Scientist: This site on the bacterial ribosomal silencing factor RsfS mixes leucines and aromatic rings with acidic side chains. How does an antibody cover the greasy parts without stranding the polar ones?

The target sequence is MLSAARIAAEAALAKKAEDVVILDVRGLTSYADYFVLATGTSDRQVMAIADSIQEEMRKAGHRELGIEGYELGEWVLLDFGDVVAHVFDEETRRLYDIEGLWAEAPRISME

The starting antibody Fv is VH: QVQLVQSGAEVKKPGASVKVSCKASGYTFFVPLFHWVRQAPGQGLEYMGWINSNNGATNYAQKFQGRVTMTRDTSISTVYMEVRRLRSDDTAVYYCATLSPISHVWGQGTLVTVSS VL: DIVMTQSPSSLSASVGDRVTITCRASQNISIKLHWYQHEPGKAPKLLIYAASSLAGGVTSRFSGSGSGTDFTLTISTLQPEDFATYYCLQSHSQLRTFGGGTKVDIK

In silico complex, binder last:
Amino acid sequence: MLSAARIAAEAALAKKAEDVVILDVRGLTSYADYFVLATGTSDRQVMAIADSIQEEMRKAGHRELGIEGYELGEWVLLDFGDVVAHVFDEETRRLYDIEGLWAEAPRISME
Amino acid sequence: QVQLVQSGAEVKKPGASVKVSCKASGYTFFVPLFHWVRQAPGQGLEYMGWINSNNGATNYAQKFQGRVTMTRDTSISTVYMEVRRLRSDDTAVYYCATLSPISHVWGQGTLVTVSS
Amino acid sequence: DIVMTQSPSSLSASVGDRVTITCRASQNISIKLHWYQHEPGKAPKLLIYAASSLAGGVTSRFSGSGSGTDFTLTISTLQPEDFATYYCLQSHSQLRTFGGGTKVDIK
Repeated sequence: MLSAARIAAEAALAKKAEDVVILDVRGLTSYADYFVLATGTSDRQVMAIADSIQEEMRKAGHRELGIEGYELGEWVLLDFGDVVAHVFDEETRRLYDIEGLWAEAPRISME
Repeated sequence: QVQLVQSGAEVKKPGASVKVSCKASGYTFFVPLFHWVRQAPGQGLEYMGWINSNNGATNYAQKFQGRVTMTRDTSISTVYMEVRRLRSDDTAVYYCATLSPISHVWGQGTLVTVSS
Repeated sequence: DIVMTQSPSSLSASVGDRVTITCRASQNISIKLHWYQHEPGKAPKLLIYAASSLAGGVTSRFSGSGSGTDFTLTISTLQPEDFATYYCLQSHSQLRTFGGGTKVDIK
């Protein structure tokens, strides 16, 4: 569901998220089709990015199935089924290195 | 849906080493940091450190620097914690856990008994 | 290391009582404080996440409050199954630390 992944990525950019990446994981896991990664520079920006993604995905008719980690603003996981968004602060993104885990996943261009 | 299954109880003599395994299963999303915590009889929970199972990075609590080594085998989704030069006060239940913002799962614990 | 000072170290209470357990951090840790219940022979169980958020499947008799350095776990109406030791855990640093624990005995 690439169009939904682009909506989530654009919602993150609208809140000045850094390092926004769409990973195509269809060939690598059955859990989702796309991961959307984004970085906030503070816990408040992480929460604002997550709020923006939730709102824009809701407006587009993509119901969230779950949210984890929102309260700390360090790593928020937003599960929309075929699309999973991950919003990190800088330190947490480097520590867990999710992109390294999925290094074989194609990056989708933001156009 | 992460499940952490640890290796069985061990009895060791002072001066020996013990290596406890923690196998992750049921992952729908992989969280690569595994924390180790122990509890000696009559004592509280004591934090030991963590390993990143994806890249092998480690961070040990100061008390355990130099005696503890954490490693991983990504091919079987397993991390290991080894304590060397065991003493009687290393007798404890050892736990692995995910203590991440998005996952809070504990293994069942492994009793290690150090006695002559 | 961030030192977590937990009090009391033990207490006894009757079924139905309100129980309050405190945890103090040696530095400001914002809301990065979590509460665990630990029964002998079982793995620790998360009760409260991020100072005040109830973990999934946990009875609403448990509540948490605080930020910065001072945190409280409250059991509103103590039940027989609440016999356990309770620990606070800070996640402000990559290297976690636990409080010393509070053993709750039910009369």

Colleague: Every structure and binding outcome here is a computer prediction rather than a measurement. Numbering runs sequentially along each chain. Antibody residues carry HC or LC, for heavy or light chain, and unlabelled residues are the target's.

Scientist: Should I prioritize HC N52L, in CDR-H2, when choosing which binders to make?

Colleague: No, predicted binding falls sharply. HC Asn52 hydrogen-bonds to the backbone of target Leu95, which a leucine side chain cannot do. The model cannot place this design reliably, so the missing bond is only a plausible cause.

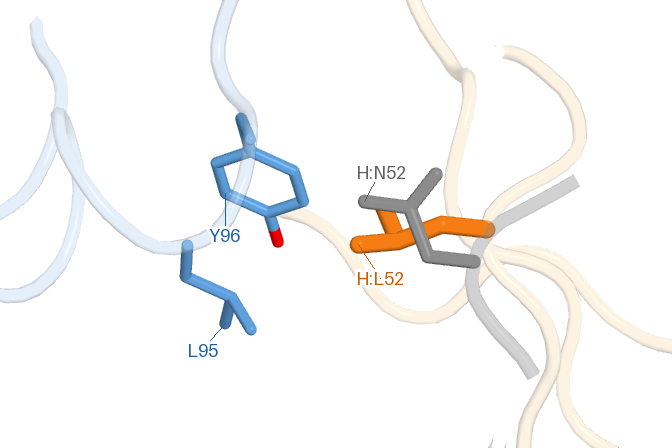
HC N52L near Leu95 and Tyr96, with the old side chain gray, the new one orange and target residues blue. Here and below, any dashes link polar atoms that lie close in one sampled model; some don't hold up in repeat predictions, and the text doesn't count them.

Scientist: Should I expect LC K32Q, in CDR-L1, to leave binding intact?

Colleague: No, expect a large change for the worse. LC Lys32 forms a salt bridge with target Glu74. Glutamine still touches that residue and hydrogen-bonds to it, but is neutral, which suggests that the positive charge matters.

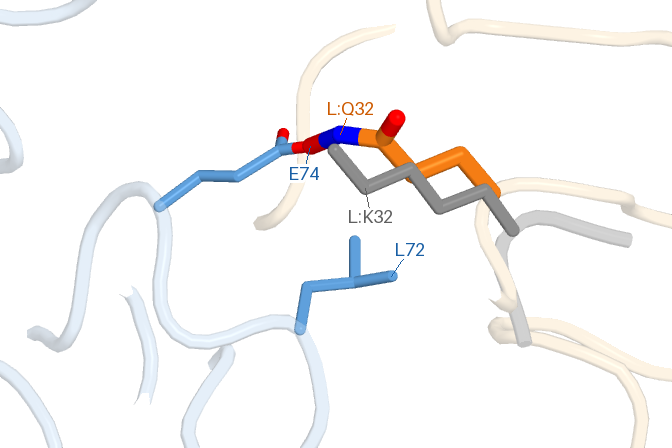
LC K32Q with target Leu72 and Glu74.

Scientist: Does LC I31T, next door, bring stronger binding than the working design?

Colleague: No, modelled binding weakens. LC Ile31 rests against target Leu72, while the smaller, more polar threonine hardly reaches it. The lost hydrophobic cover probably outweighs a new contact between LC Ala50 and Glu71.

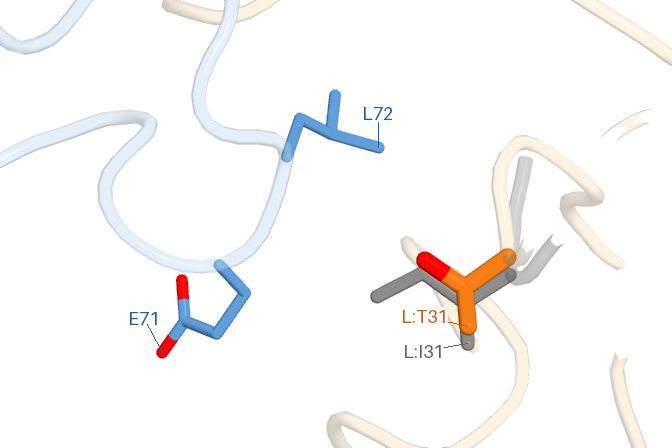
LC I31T with target Glu71 and Leu72.

Scientist: Is HC N54F, in CDR-H2, one to prioritize?

Colleague: No, predicted binding drops. HC Asn54 touches target Leu101, and phenylalanine reaches Ile98 as well. Among other shifts, though, HC Ser100 leaves Tyr96 and HC Pro101 leaves Trp75. The ring may gain its contact at the expense of the fit along CDR-H3.

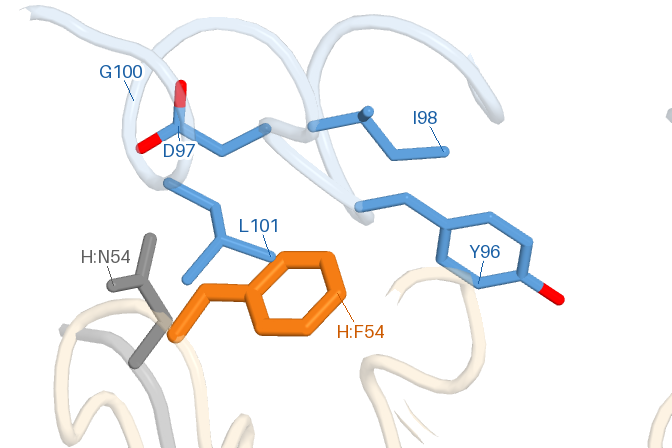
HC N54F with target Tyr96, Asp97, Ile98, Gly100 and Leu101.

Scientist: Would LC A50Y, in CDR-L2, preserve binding or alter it?

Colleague: It alters it, much for the worse in the prediction. Both alanine and tyrosine lie against target Leu72, so the large ring finds no additional partner. Crowding is possible, but the contacts don't explain a loss this big.

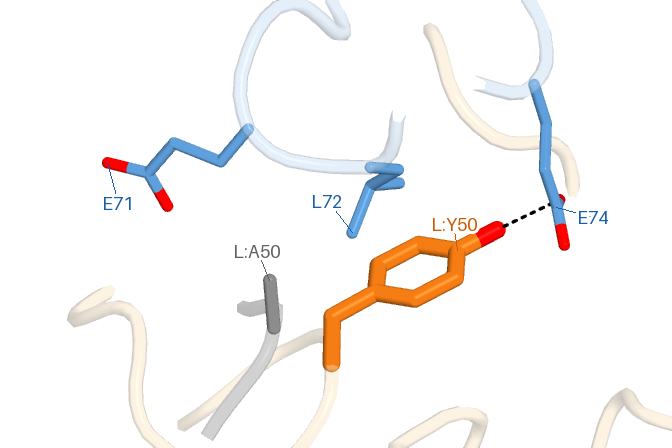
LC A50Y with target Glu71, Leu72 and Glu74.

Scientist: Does HC F30I, in CDR-H1, strengthen binding?

Colleague: No, computed binding is weaker. HC Phe30 leans on target Leu101, whereas isoleucine makes no consistent contact, and CDR-H3 gives up contacts with Tyr96 and Trp75. Hydrophobicity alone seems insufficient here without the ring's reach.

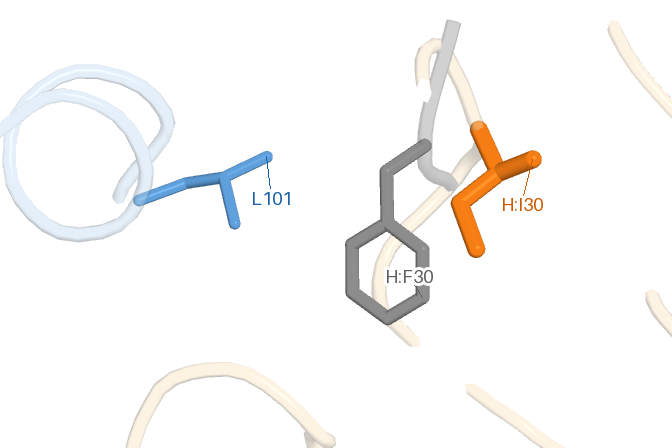
HC F30I with target Leu101.

Scientist: Should HC L33P, in the same loop, be high on my list?

Colleague: No, predicted binding falls steeply. HC Leu33 spans Leu95 and Tyr96, neighbours in a target helix, and proline holds only Tyr96. Proline also constrains the backbone, so the loop's shape may suffer too. New backbone hydrogen bonds elsewhere don't rescue it.

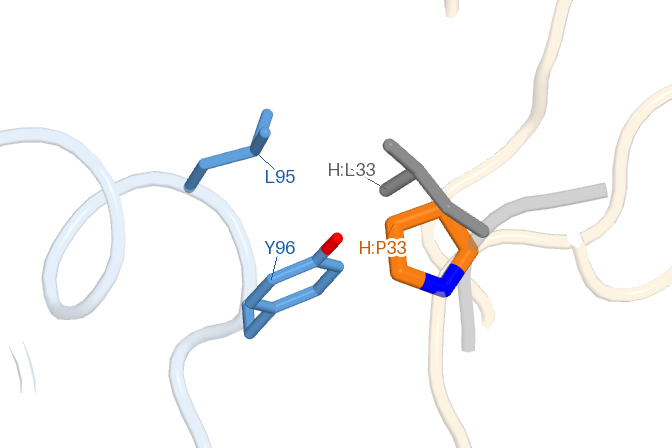
HC L33P with target Leu95 and Tyr96.

Scientist: Should I expect binding to stay the same with HC N52M?

Colleague: No, expect it to worsen. Methionine replaces asparagine's hydrogen bond to the target Leu95 backbone with simple packing against that residue. The loss is smaller than with leucine, perhaps because methionine is more flexible, but both results suggest that this position needs a polar group.

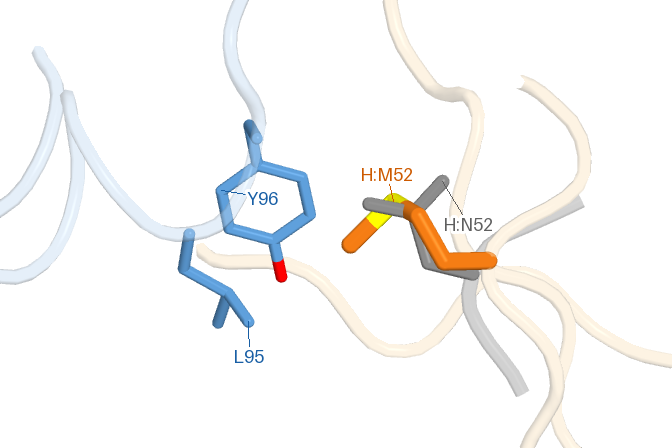
HC N52M with target Leu95 and Tyr96.

Scientist: Does HC P32E, in CDR-H1, give a tighter binder?

Colleague: No, predicted binding roughly matches the working design. HC Pro32 sits against target Tyr96, which glutamate only grazes. HC Phe29 also leaves Phe35 and His86, but HC Tyr27 picks up Phe35 and HC Val31 reaches Ile98, so the losses and gains may cancel.

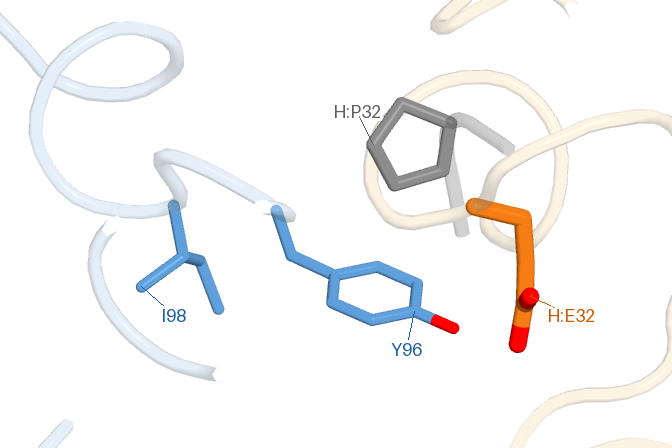
HC P32E with target Tyr96 and Ile98.

Scientist: Should I give priority to HC I102R, in CDR-H3?

Colleague: No, modelled binding is far weaker. HC Ile102 lies across Glu68, Trp75 and Leu77 on the target's strands. Arginine keeps Leu77 and gains both a salt bridge and a backbone hydrogen bond with Glu68, but loses Trp75. Covering that tryptophan appears to be worth more than pairing the nearby charge.

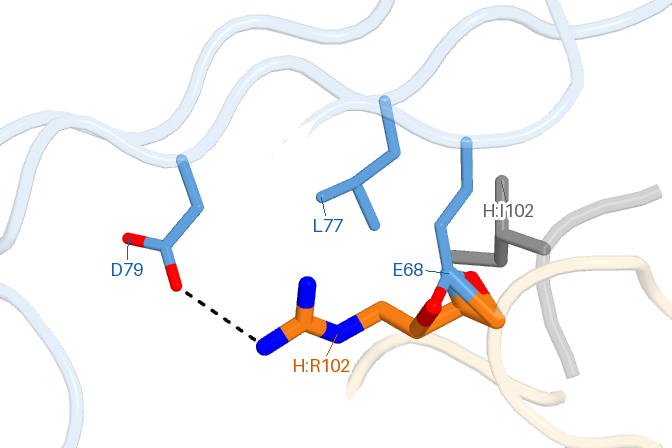
HC I102R with target Glu68, Leu77 and Asp79, the old binder laid onto the new pose.

Scientist: Would HC L33V leave binding as it is?

Colleague: No, it is predicted to worsen, though less than with proline. Valine likewise keeps target Tyr96 and loses Leu95. It is one carbon shorter than leucine, apparently too short to span both.

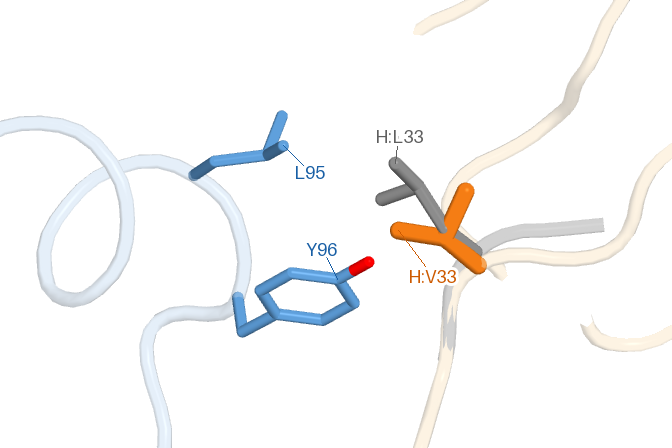
HC L33V with target Leu95 and Tyr96.

Scientist: Does stronger binding result from LC H34L, in CDR-L1?

Colleague: No, the prediction is weaker binding. LC His34 only brushes target Leu72, and leucine has no lasting contact with the target. So small a difference explains little. Histidine might instead support the neighbouring loops.

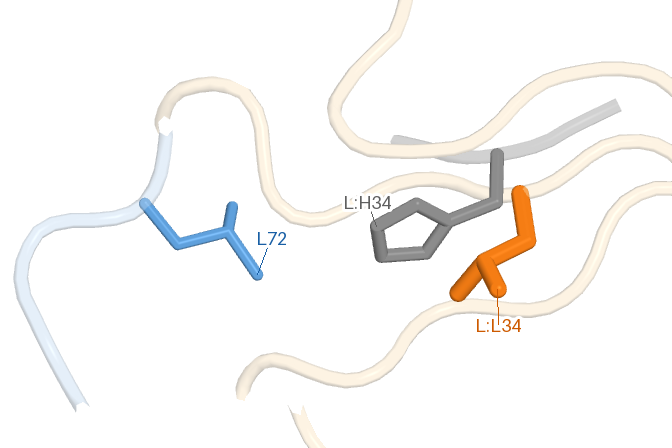
LC H34L with target Leu72.

Scientist: Is HC L33R worth making early?

Colleague: No, predicted binding drops a long way. Arginine puts a long, charged side chain where leucine meets target Leu95 and Tyr96. Burying a charge there would be costly, but no reliable arrangement of the complex emerges to support that reading.

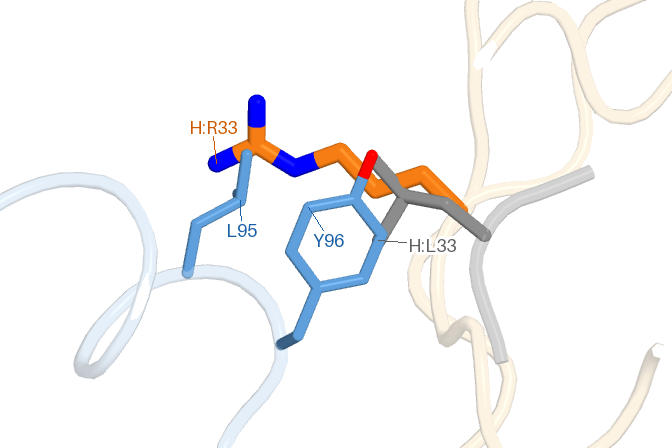
HC L33R with target Leu95 and Tyr96, the variant laid onto the earlier design's pose.

Scientist: And should I expect HC L33F to keep binding or shift it?

Colleague: Expect a large shift for the worse. Again the model settles on no trustworthy complex, so the new contacts are unknown. Phenylalanine is hydrophobic, but bulkier and stiffer than leucine. Together, the changes here suggest that the space against target Leu95 and Tyr96 selects for shape as well as greasiness.

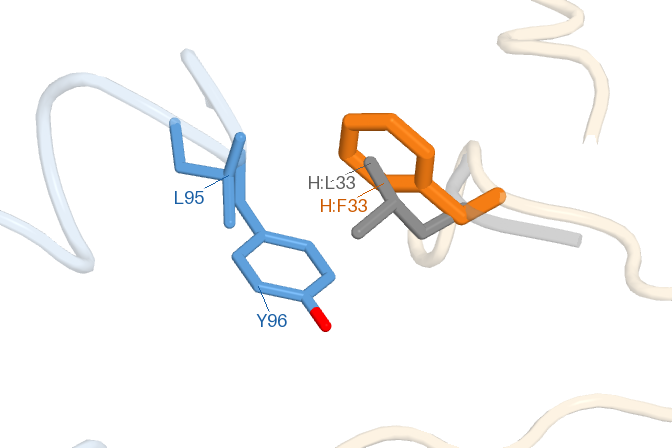
HC L33F with target Leu95 and Tyr96.

Scientist: Does HC F29V, in CDR-H1, outdo the working design?

Colleague: No, computed binding is about equal. HC Phe29 touches target Phe35, His86 and Ile98, while valine meets Trp102 instead. HC Phe30 takes over Phe35, which may be why the ring can be spared. The starting antibody remains the working design.

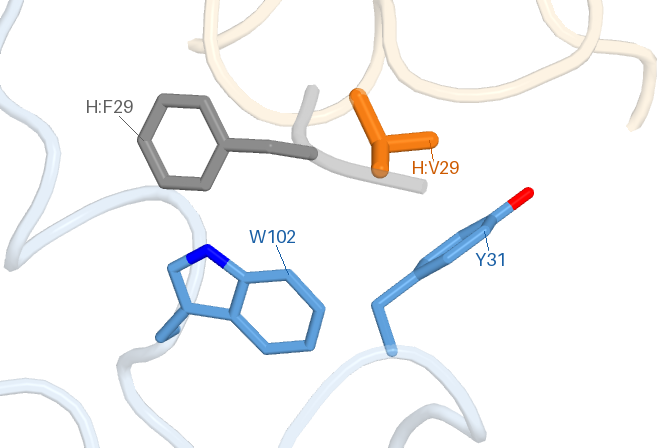
HC F29V with target Tyr31 and Trp102, the old binder laid onto the new pose.

Scientist: Should I prioritize HC P32I?

Colleague: Yes, predicted binding rises, and this becomes the working design. Isoleucine contacts target Tyr96 just as proline does, and HC Phe29 loses His86, so the contacts alone don't explain the gain. A larger hydrophobic side chain may cover the tyrosine better, or removing proline may let the loop settle. Glutamate also removes proline without a gain, so the side chain probably counts.

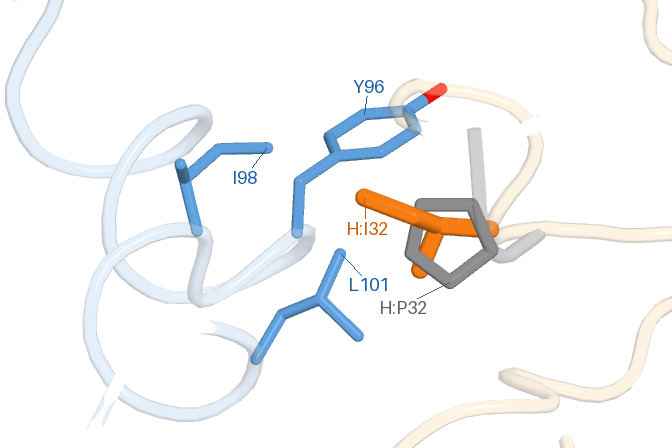
HC P32I with target Tyr96, Ile98 and Leu101.

Scientist: On top of that, would HC F29I maintain binding or move it?

Colleague: It is expected to leave binding essentially intact. In the working design, HC Phe29 lies against target Phe35 and Trp102. Isoleucine keeps both and adds Tyr31, to no evident benefit. As with valine, the position seems tolerant of smaller hydrophobic residues, and phenylalanine stays.

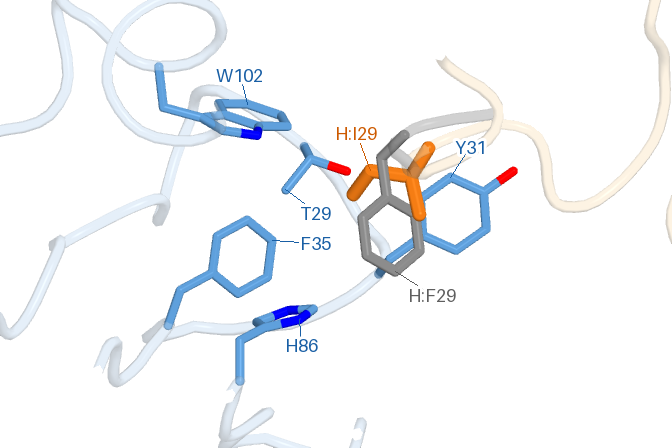
HC F29I with target Thr29, Tyr31, Phe35, His86 and Trp102.

Scientist: Does HC N52H bind more strongly than the working design?

Colleague: Yes, stronger binding is predicted, and the change is kept. Asparagine hydrogen-bonds to the backbone of target Leu95, while histidine bonds to that of Tyr96, one residue along. Unlike leucine and methionine, it preserves a polar link to this helix, and its ring may present that link at a better angle. This result comes with HC Ile32 already in place.

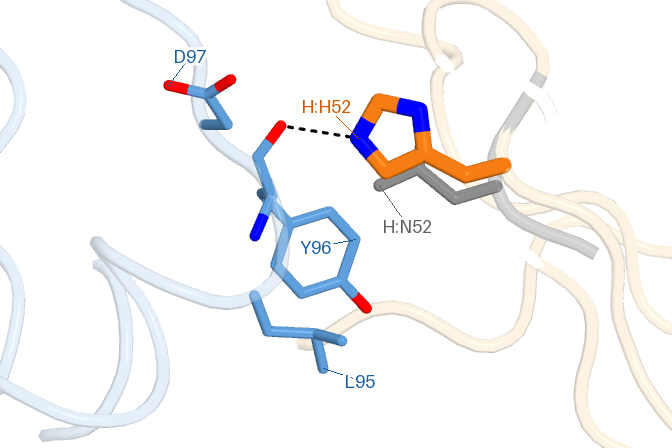
HC N52H with target Leu95, Tyr96 and Asp97.

Scientist: Which design comes out best overall?

Colleague: The one combining HC P32I and HC N52H. Its predicted binding is far better than the starting antibody's, and its interface is modelled with confidence.

Its sequence is VH: QVQLVQSGAEVKKPGASVKVSCKASGYTFFVILFHWVRQAPGQGLEYMGWIHSNNGATNYAQKFQGRVTMTRDTSISTVYMEVRRLRSDDTAVYYCATLSPISHVWGQGTLVTVSS VL: DIVMTQSPSSLSASVGDRVTITCRASQNISIKLHWYQHEPGKAPKLLIYAASSLAGGVTSRFSGSGSGTDFTLTISTLQPEDFATYYCLQSHSQLRTFGGGTKVDIK

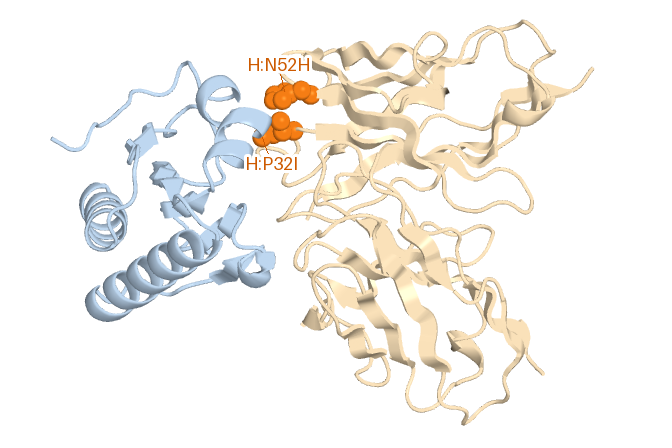
The whole final complex, with the target pale blue, the binder pale orange and side chains that differ from the start as orange spheres.

Scientist: So what does this target want from a binder?

Colleague: The predictions favor closely fitted hydrophobic side chains with well-placed polar links. At the target's Leu95 and Tyr96, that means leucine at HC 33, isoleucine at HC 32, which also reaches Leu101 in the final design, and a backbone hydrogen bond from HC 52, best supplied by histidine. Around Trp75 and Leu77, they favor HC Ile102 and the aromatic HC Phe30, which ends up touching both along with Phe35, His86 and Ile98.

On the light chain, they favor positive LC Lys32 against Glu74 and small LC Ala50 against Leu72, with LC Ile31 and LC His34 retained. HC 29 is more forgiving, accepting valine or isoleucine.

They argue against shorter, bulkier or charged replacements for HC Leu33, nonpolar side chains at HC 52, and large rings at HC 54 or LC 50. They also disfavor neutralizing LC Lys32, or giving up the hydrophobic cover on Trp75 to gain a salt bridge with Glu68.